# Antibody design review: a putative bacterial transcriptional regulator

The target is a putative transcriptional regulator from bacteria, and the binder is an antibody Fv. The site spans a helical surface, a neighbouring loop and a patch of strands.

Target sequence: MSDRSTEPVKIEDEEELCCEDSHPSHSADVNAIPTEMLSVEKAQRLSEFLGFLADPNRLRILSILAAKEMCVGDLAAILEMNESAVSHQLRTLRAIRLVNFRKQGRHVFYSLQDRQILDFYRSAIEHIDTTT

Starting design: VH: QVQLVQSGAEVKKPGESVKVSCKASGYNATDDLIHWVRQAPGQGLEWMGWIFMFFNVKQYNEKFKGRVTITADKSTSTAYMELSSLRSEDTAVYYCARGKNAMDYWGQGTTVTVSS VL: DIQMTQSPSSLSASVGDRVTITCKASQNIDNKLAWYQQKPGKAPKLLISSASSLQSGVPSRFSGSGSGTDFTLTISSLQPEDFATYFCQQDFLAPPTFGQGTKVEIK

Structure prediction before any mutation:
Amino acid sequence: MSDRSTEPVKIEDEEELCCEDSHPSHSADVNAIPTEMLSVEKAQRLSEFLGFLADPNRLRILSILAAKEMCVGDLAAILEMNESAVSHQLRTLRAIRLVNFRKQGRHVFYSLQDRQILDFYRSAIEHIDTTT
Amino acid sequence: QVQLVQSGAEVKKPGESVKVSCKASGYNATDDLIHWVRQAPGQGLEWMGWIFMFFNVKQYNEKFKGRVTITADKSTSTAYMELSSLRSEDTAVYYCARGKNAMDYWGQGTTVTVSS
Amino acid sequence: DIQMTQSPSSLSASVGDRVTITCKASQNIDNKLAWYQQKPGKAPKLLISSASSLQSGVPSRFSGSGSGTDFTLTISSLQPEDFATYFCQQDFLAPPTFGQGTKVEIK
Repeated sequence: MSDRSTEPVKIEDEEELCCEDSHPSHSADVNAIPTEMLSVEKAQRLSEFLGFLADPNRLRILSILAAKEMCVGDLAAILEMNESAVSHQLRTLRAIRLVNFRKQGRHVFYSLQDRQILDFYRSAIEHIDTTT
Repeated sequence: QVQLVQSGAEVKKPGESVKVSCKASGYNATDDLIHWVRQAPGQGLEWMGWIFMFFNVKQYNEKFKGRVTITADKSTSTAYMELSSLRSEDTAVYYCARGKNAMDYWGQGTTVTVSS
Repeated sequence: DIQMTQSPSSLSASVGDRVTITCKASQNIDNKLAWYQQKPGKAPKLLISSASSLQSGVPSRFSGSGSGTDFTLTISSLQPEDFATYFCQQDFLAPPTFGQGTKVEIK
């Protein structure tokens, strides 16, 4: 069996797995990366965060808490949802540090923790209103 | 400067509806709630509900369930309160007020008289 | 609903007097209490928020104290423009509720 060590010559595409950075035309294009391009890691983190926000009930809860700090009972009444469903959503939002809570006797009050996310969310809503 | 300007006085008969307007100016209306509060002659203050215009989020006093509707037009920074199936005990001055916690700016009031 | 009870319902006082109005909540509301002044034919005016925080532009003769269920509005030296009706209001739980009012009259 002859040794077919196929050092990837630039004209043989079979060895894509062993590509080197010295490819003439590809090297020029790859090296011209925009200065504001997201890294793979940051893109993954942002994608996970945005995907987490892509839930209508979470967005509705955030819009209410933007107006006023509230207990679960008041949130459930406004949303017309049972309290256990609202509590589940709030636990999820707290885990990613979008909301915080404080105890006042027997009551637990929720509020937005990060106002910058609200500003982002408002900008997205304004975009939707402008393009529809 | 912050202003809340309400529509003029109304005279109604029992069973009719009334719609009061409240135009906000001098601030970004998306930052605060607009409350509706009424006061019967010689009586105390009674909260009816609030609206957050930007997200169209509302809360009502259960006492008025099914009779009060609060709406807003964001483009004109105007909130509206409609009270239906009017009764003589609905005779009151109706106020709008701004604020998340305390109500720091109030409209001039709109007198609604319900008489047969 | 949280009931707010003011005392007294009315009082008579002279210019220069120290006036004290109390407000009692039917349950703990922490410091979530506001005081308003209302003159005849006028809208209410916010004096104090969060039990003791004086609103901008309100004279320093007005002060608020208390937490939990018992709250006090004090006017240290009554002035002619202070004859009005005063309301407390809780913002701890919906619906926000007001006291019945305290009328401060000239003696």

Binder residues carry H: for the heavy chain or L: for the light chain, and target residues have no prefix. Numbering runs sequentially along each chain. The site's helices include Ser63, Ala66, Ala67, Tyr121 and Arg122, its loop includes Lys68 and Glu69, and its strands present Arg102, Gln104, His107 and Phe109.

All structures and binding effects here are computed, not measured. Each round makes one mutation in the incumbent, the best design so far.

## CDR-H2 and the helices

Round 1 puts tryptophan in place of H:Phe52, which rests against Ala67. The predicted affinity trails that of the incumbent, so phenylalanine stays. The variant yields no reliable pose, but the double ring is plausibly too bulky this close to the helix.

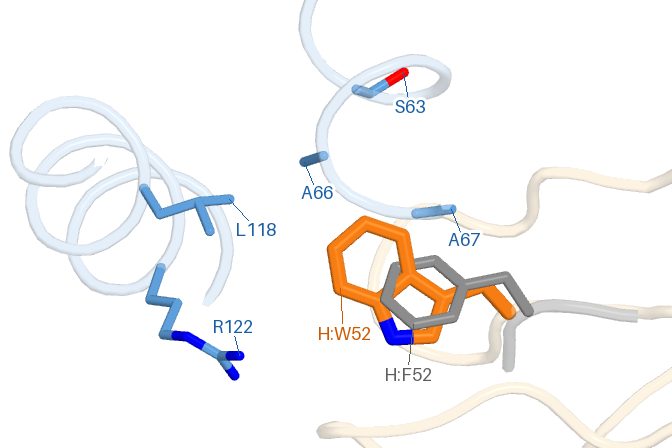
Tryptophan in place of H:Phe52 near Ala66, Ala67 and Arg122, with the old side chain gray, the new one orange and target residues blue. Each close-up shows one of several predicted models, with close polar atoms joined by dashes; the text counts only contacts that most of the models share.

Round 2 tries leucine in place of H:Phe55, whose ring lies against Ser63, Ala66, Leu118 and Tyr121. Modelled affinity stands about level with that of the incumbent, which is retained. Leucine keeps only the contacts with Ser63 and Tyr121, while H:Phe54 now also reaches Tyr121. That added contact may offset what the smaller side chain gives up.

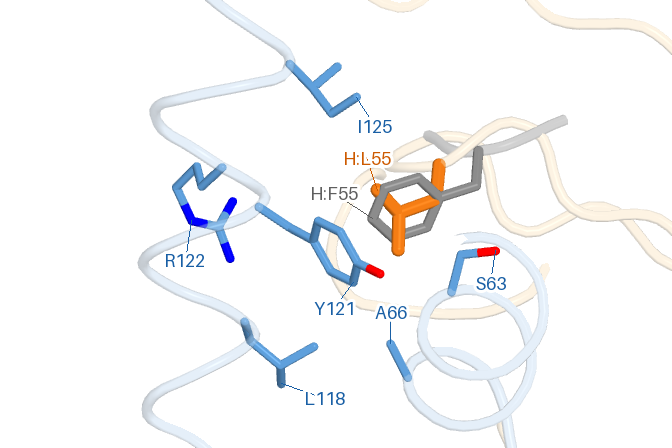
Leucine in place of H:Phe55, with Ser63, Ala66, Leu118 and Tyr121.

## CDR-H3 beside Lys68

Round 3 places serine in place of H:Asn101, which only grazes Lys68. Binding is expected to decrease relative to the incumbent, and the mutation is dropped. No dependable pose emerges, and so faint a contact hardly explains the loss. Asparagine may instead help shape its own loop.

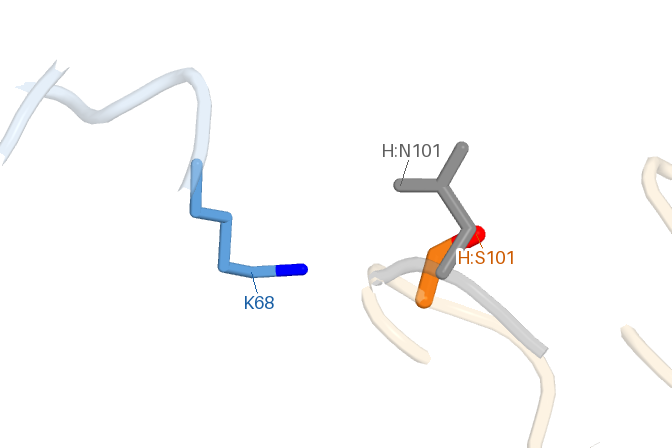
Serine in place of H:Asn101, overlaid on the earlier design's pose beside Lys68.

Round 4 tests glutamine in place of H:Asn101, at the same marginal contact with Lys68. This variant's computed binding is far weaker than the incumbent's, so asparagine remains. Its contacts cannot be assigned with confidence. Glutamine keeps the amide but adds a carbon, which suggests that side-chain length matters here.

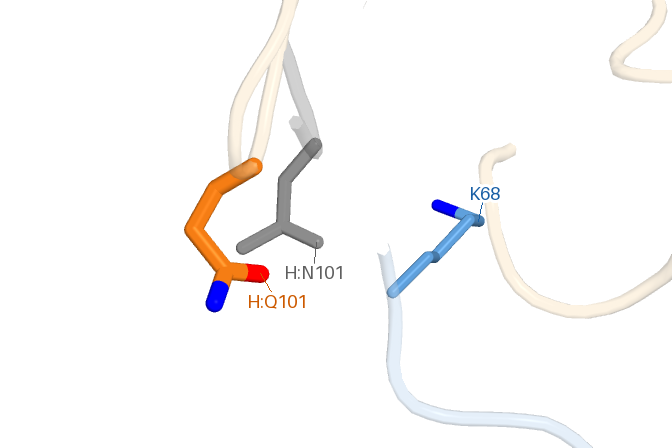
Glutamine in place of H:Asn101, overlaid on the earlier design's pose beside Lys68.

## The edge of CDR-H1

Round 5 introduces aspartate in place of H:Asn28, which has no consistent contact with the target. The predicted consequence is greatly weakened binding, and the incumbent stands. The variant has no trustworthy pose, and the contacts offer no explanation.

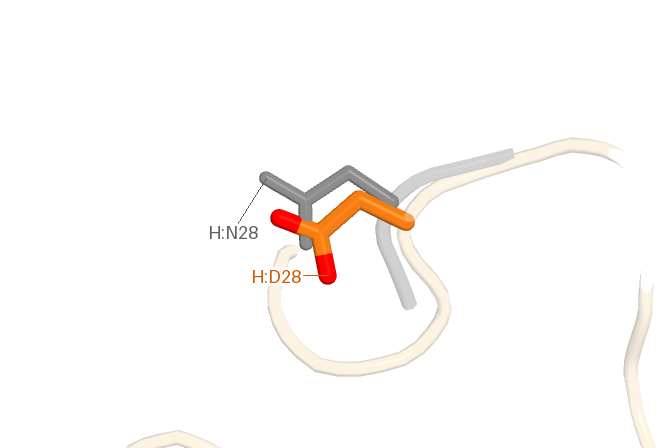
Aspartate in place of H:Asn28, overlaid on the earlier design's pose, with no target residue near enough to draw.

## CDR-H2 at Ala67

Round 6 puts tyrosine in place of H:Phe52, the ring against Ala67. With tyrosine present, the binder's hold is predicted to tighten, and this variant becomes the incumbent. The ring now touches both Ala66 and Ala67, and the residue hydrogen-bonds to Arg122. Nearby, H:Lys100 trades its hydrogen bond to the Ala67 backbone for packing against that residue. Tyrosine probably suits the position because it adds a polar tip without tryptophan's width.

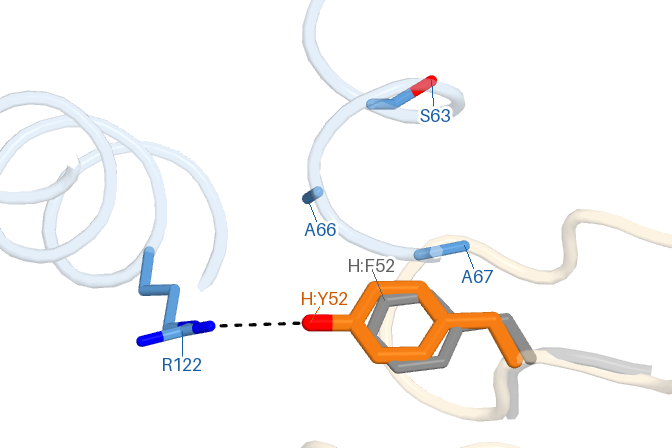
Tyrosine in place of H:Phe52, with Ser63, Ala66, Ala67 and Arg122.

## CDR-L1 and the strands

Round 7 tries glutamine in place of L:Asp30, which in the incumbent forms a salt bridge with Arg102 and leans on Gln104. The computed affinity trails the incumbent's by a wide margin, so aspartate stays. No reliable pose is found. A neutral amide cannot reproduce the charge pairing with Arg102, a likely reason for the loss.

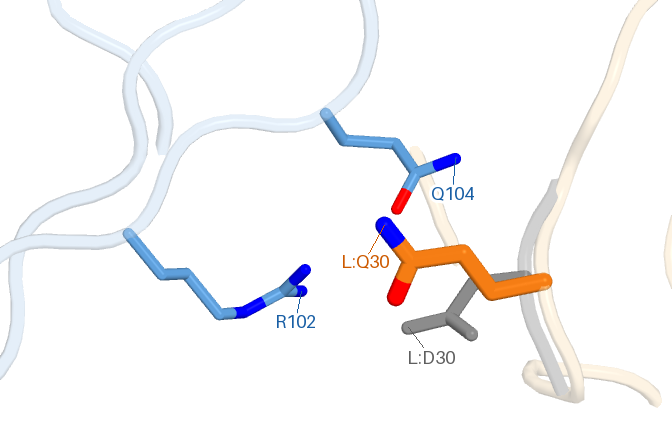
Glutamine in place of L:Asp30, overlaid on the earlier design's pose near Arg102 and Gln104.

## The heavy chain around Ala66 and Ala67

Round 8 tests tryptophan in place of H:Phe55, which now contacts Ser63, Ala66 and Tyr121. Predicted affinity stands far below that of the incumbent, and the mutation is discarded. The variant cannot be placed with confidence. Since leucine is tolerated, this spot seems to accept hydrophobic side chains only up to a certain size.

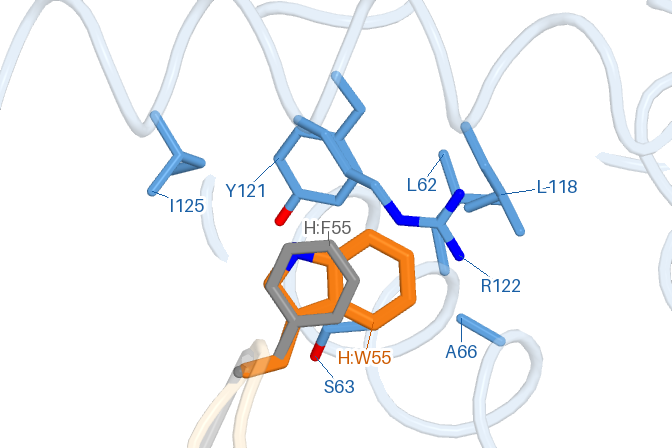
Tryptophan in place of H:Phe55, overlaid on the earlier design's pose among Ser63, Ala66, Leu118 and Tyr121.

Round 9 puts serine in place of H:Tyr52, which covers both alanines and hydrogen-bonds to Arg122. Binding is expected to decrease sharply relative to the incumbent, so tyrosine is kept. There is no dependable pose to inspect. Serine has a hydroxyl too, but is presumably too short to cover the alanines or reach the arginine.

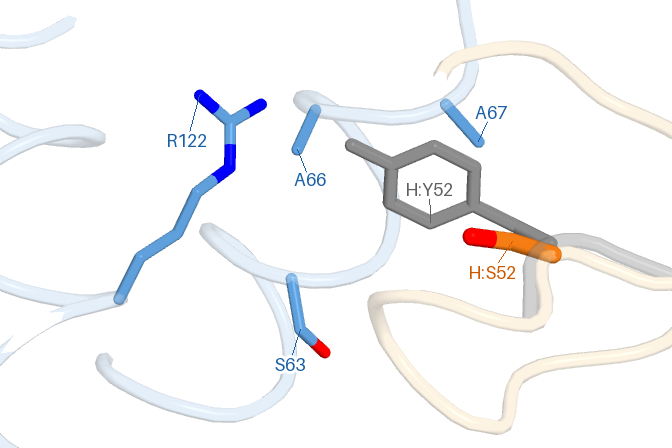
Serine in place of H:Tyr52, overlaid on the earlier design's pose near Ala66, Ala67 and Arg122.

Round 10 introduces valine in place of H:Leu33, another residue resting on Ala67. This variant's modelled binding is about on par with the incumbent's, and leucine stays. Valine still touches Ala67, so a shorter hydrophobic side chain appears sufficient.

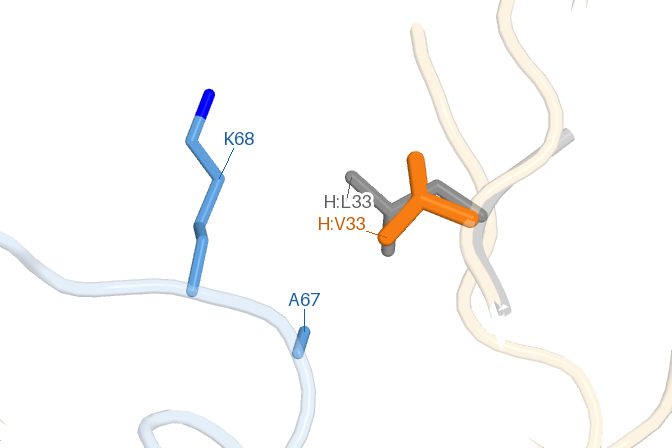
Valine in place of H:Leu33, with Ala67 and Lys68.

Round 11 tries glutamine in place of H:Leu33, at the same contact with Ala67. The computed consequence is much weaker binding, leaving the incumbent unchanged. No convincing pose results. Unlike leucine or valine, a polar amide is probably a poor partner for alanine's methyl group, which cannot replace hydrogen bonds to water.

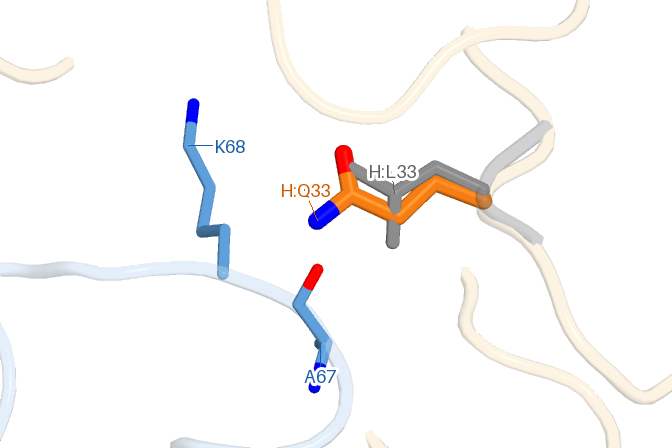
Glutamine in place of H:Leu33, overlaid on the earlier design's pose near Ala67 and Lys68.

## Within CDR-H3

Round 12 tests aspartate in place of H:Asn101, which has no persistent target contact in the incumbent. With aspartate present, the binder's hold is expected to tighten, and the mutation is carried forward. Aspartate makes no lasting contact either, and L:Lys32 loses a salt bridge with Glu69, so the contacts do not explain the gain. Unlike serine and glutamine, aspartate closely matches asparagine's shape, and it may preserve the loop while adding a useful charge.

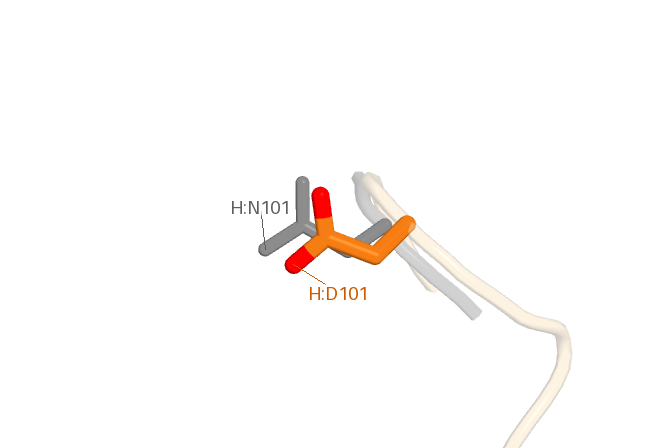
Aspartate in place of H:Asn101, with no target residue near enough to draw.

## CDR-L3 and the strands

Round 13 puts glutamate in place of L:Phe92, which lies against Gln104, His107 and Phe109. The predicted affinity exceeds that of the incumbent, which this variant replaces. Glutamate keeps the Phe109 contact and forms a salt bridge with Arg102, although it sits near the similarly charged Glu69. Elsewhere, H:Trp50 gains contact with Lys68 and L:Asn28 hydrogen-bonds to Gln104, while L:Asp30 stops packing against Gln104. The new charge pair plausibly outweighs both the repulsion and the lost aromatic packing.

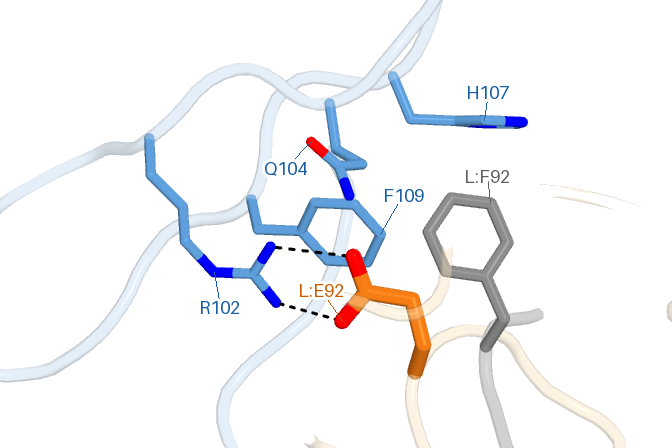
Glutamate in place of L:Phe92, with Arg102, Gln104, His107 and Phe109.

## The CDR-H1 periphery

Round 14 tries aspartate in place of H:Thr30, whose backbone hydrogen-bonds to Arg122 in the starting design but which has no regular target contact in the incumbent. Modelled affinity stands roughly level with the incumbent's, so threonine remains. Aspartate also finds no stable partner, which may be why it changes little.

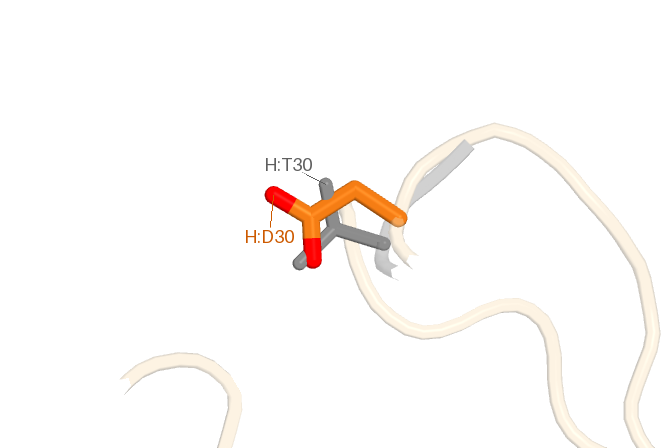
Aspartate in place of H:Thr30, with no target residue near enough to draw.

## The whole interface

The best design comes from round 13 and carries H:Tyr52, H:Asp101 and L:Glu92. It is predicted to bind far better than the starting design, with moderate confidence in the modelled interface.

Final design: VH: QVQLVQSGAEVKKPGESVKVSCKASGYNATDDLIHWVRQAPGQGLEWMGWIYMFFNVKQYNEKFKGRVTITADKSTSTAYMELSSLRSEDTAVYYCARGKDAMDYWGQGTTVTVSS VL: DIQMTQSPSSLSASVGDRVTITCKASQNIDNKLAWYQQKPGKAPKLLISSASSLQSGVPSRFSGSGSGTDFTLTISSLQPEDFATYFCQQDELAPPTFGQGTKVEIK

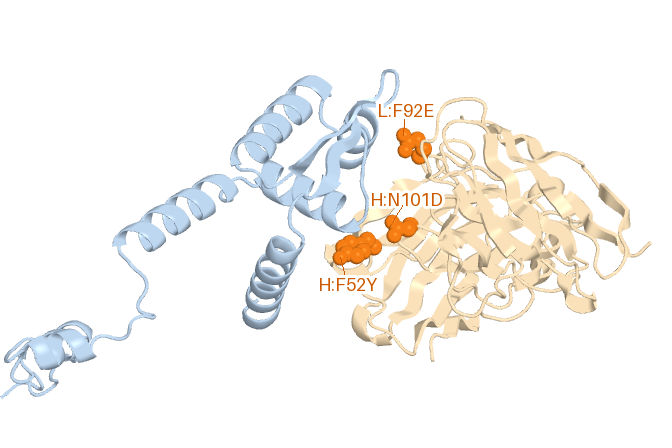
The final complex, with the target pale blue, the binder pale orange and side chains that differ from the start as orange spheres.

On the helices, the predictions favor closely fitted hydrophobic side chains: leucine or valine at H:33, phenylalanine or leucine at H:55, and tyrosine at H:52, which also reaches Arg122. On the strands, they favor acidic residues near Arg102, namely glutamate at L:92 and aspartate at L:30, although the latter is tested only before L:Glu92 takes up that salt bridge. At H:101 they prefer aspartate, despite its lack of direct contact.

H:Trp50, H:Phe54, H:Val57 and L:Leu93 supply further packing, while H:Asp31 pairs with Arg122 and L:Asp91 with Lys68. These positions are never varied, so their preferences are untested.

The predictions argue against tryptophan at H:52 or H:55, serine at H:52 or H:101, glutamine at H:33, H:101 or L:30, and aspartate at H:28. Overall, they favor snug nonpolar cover around Ala66 and Ala67, flanked by polar or acidic partners for the target's arginines.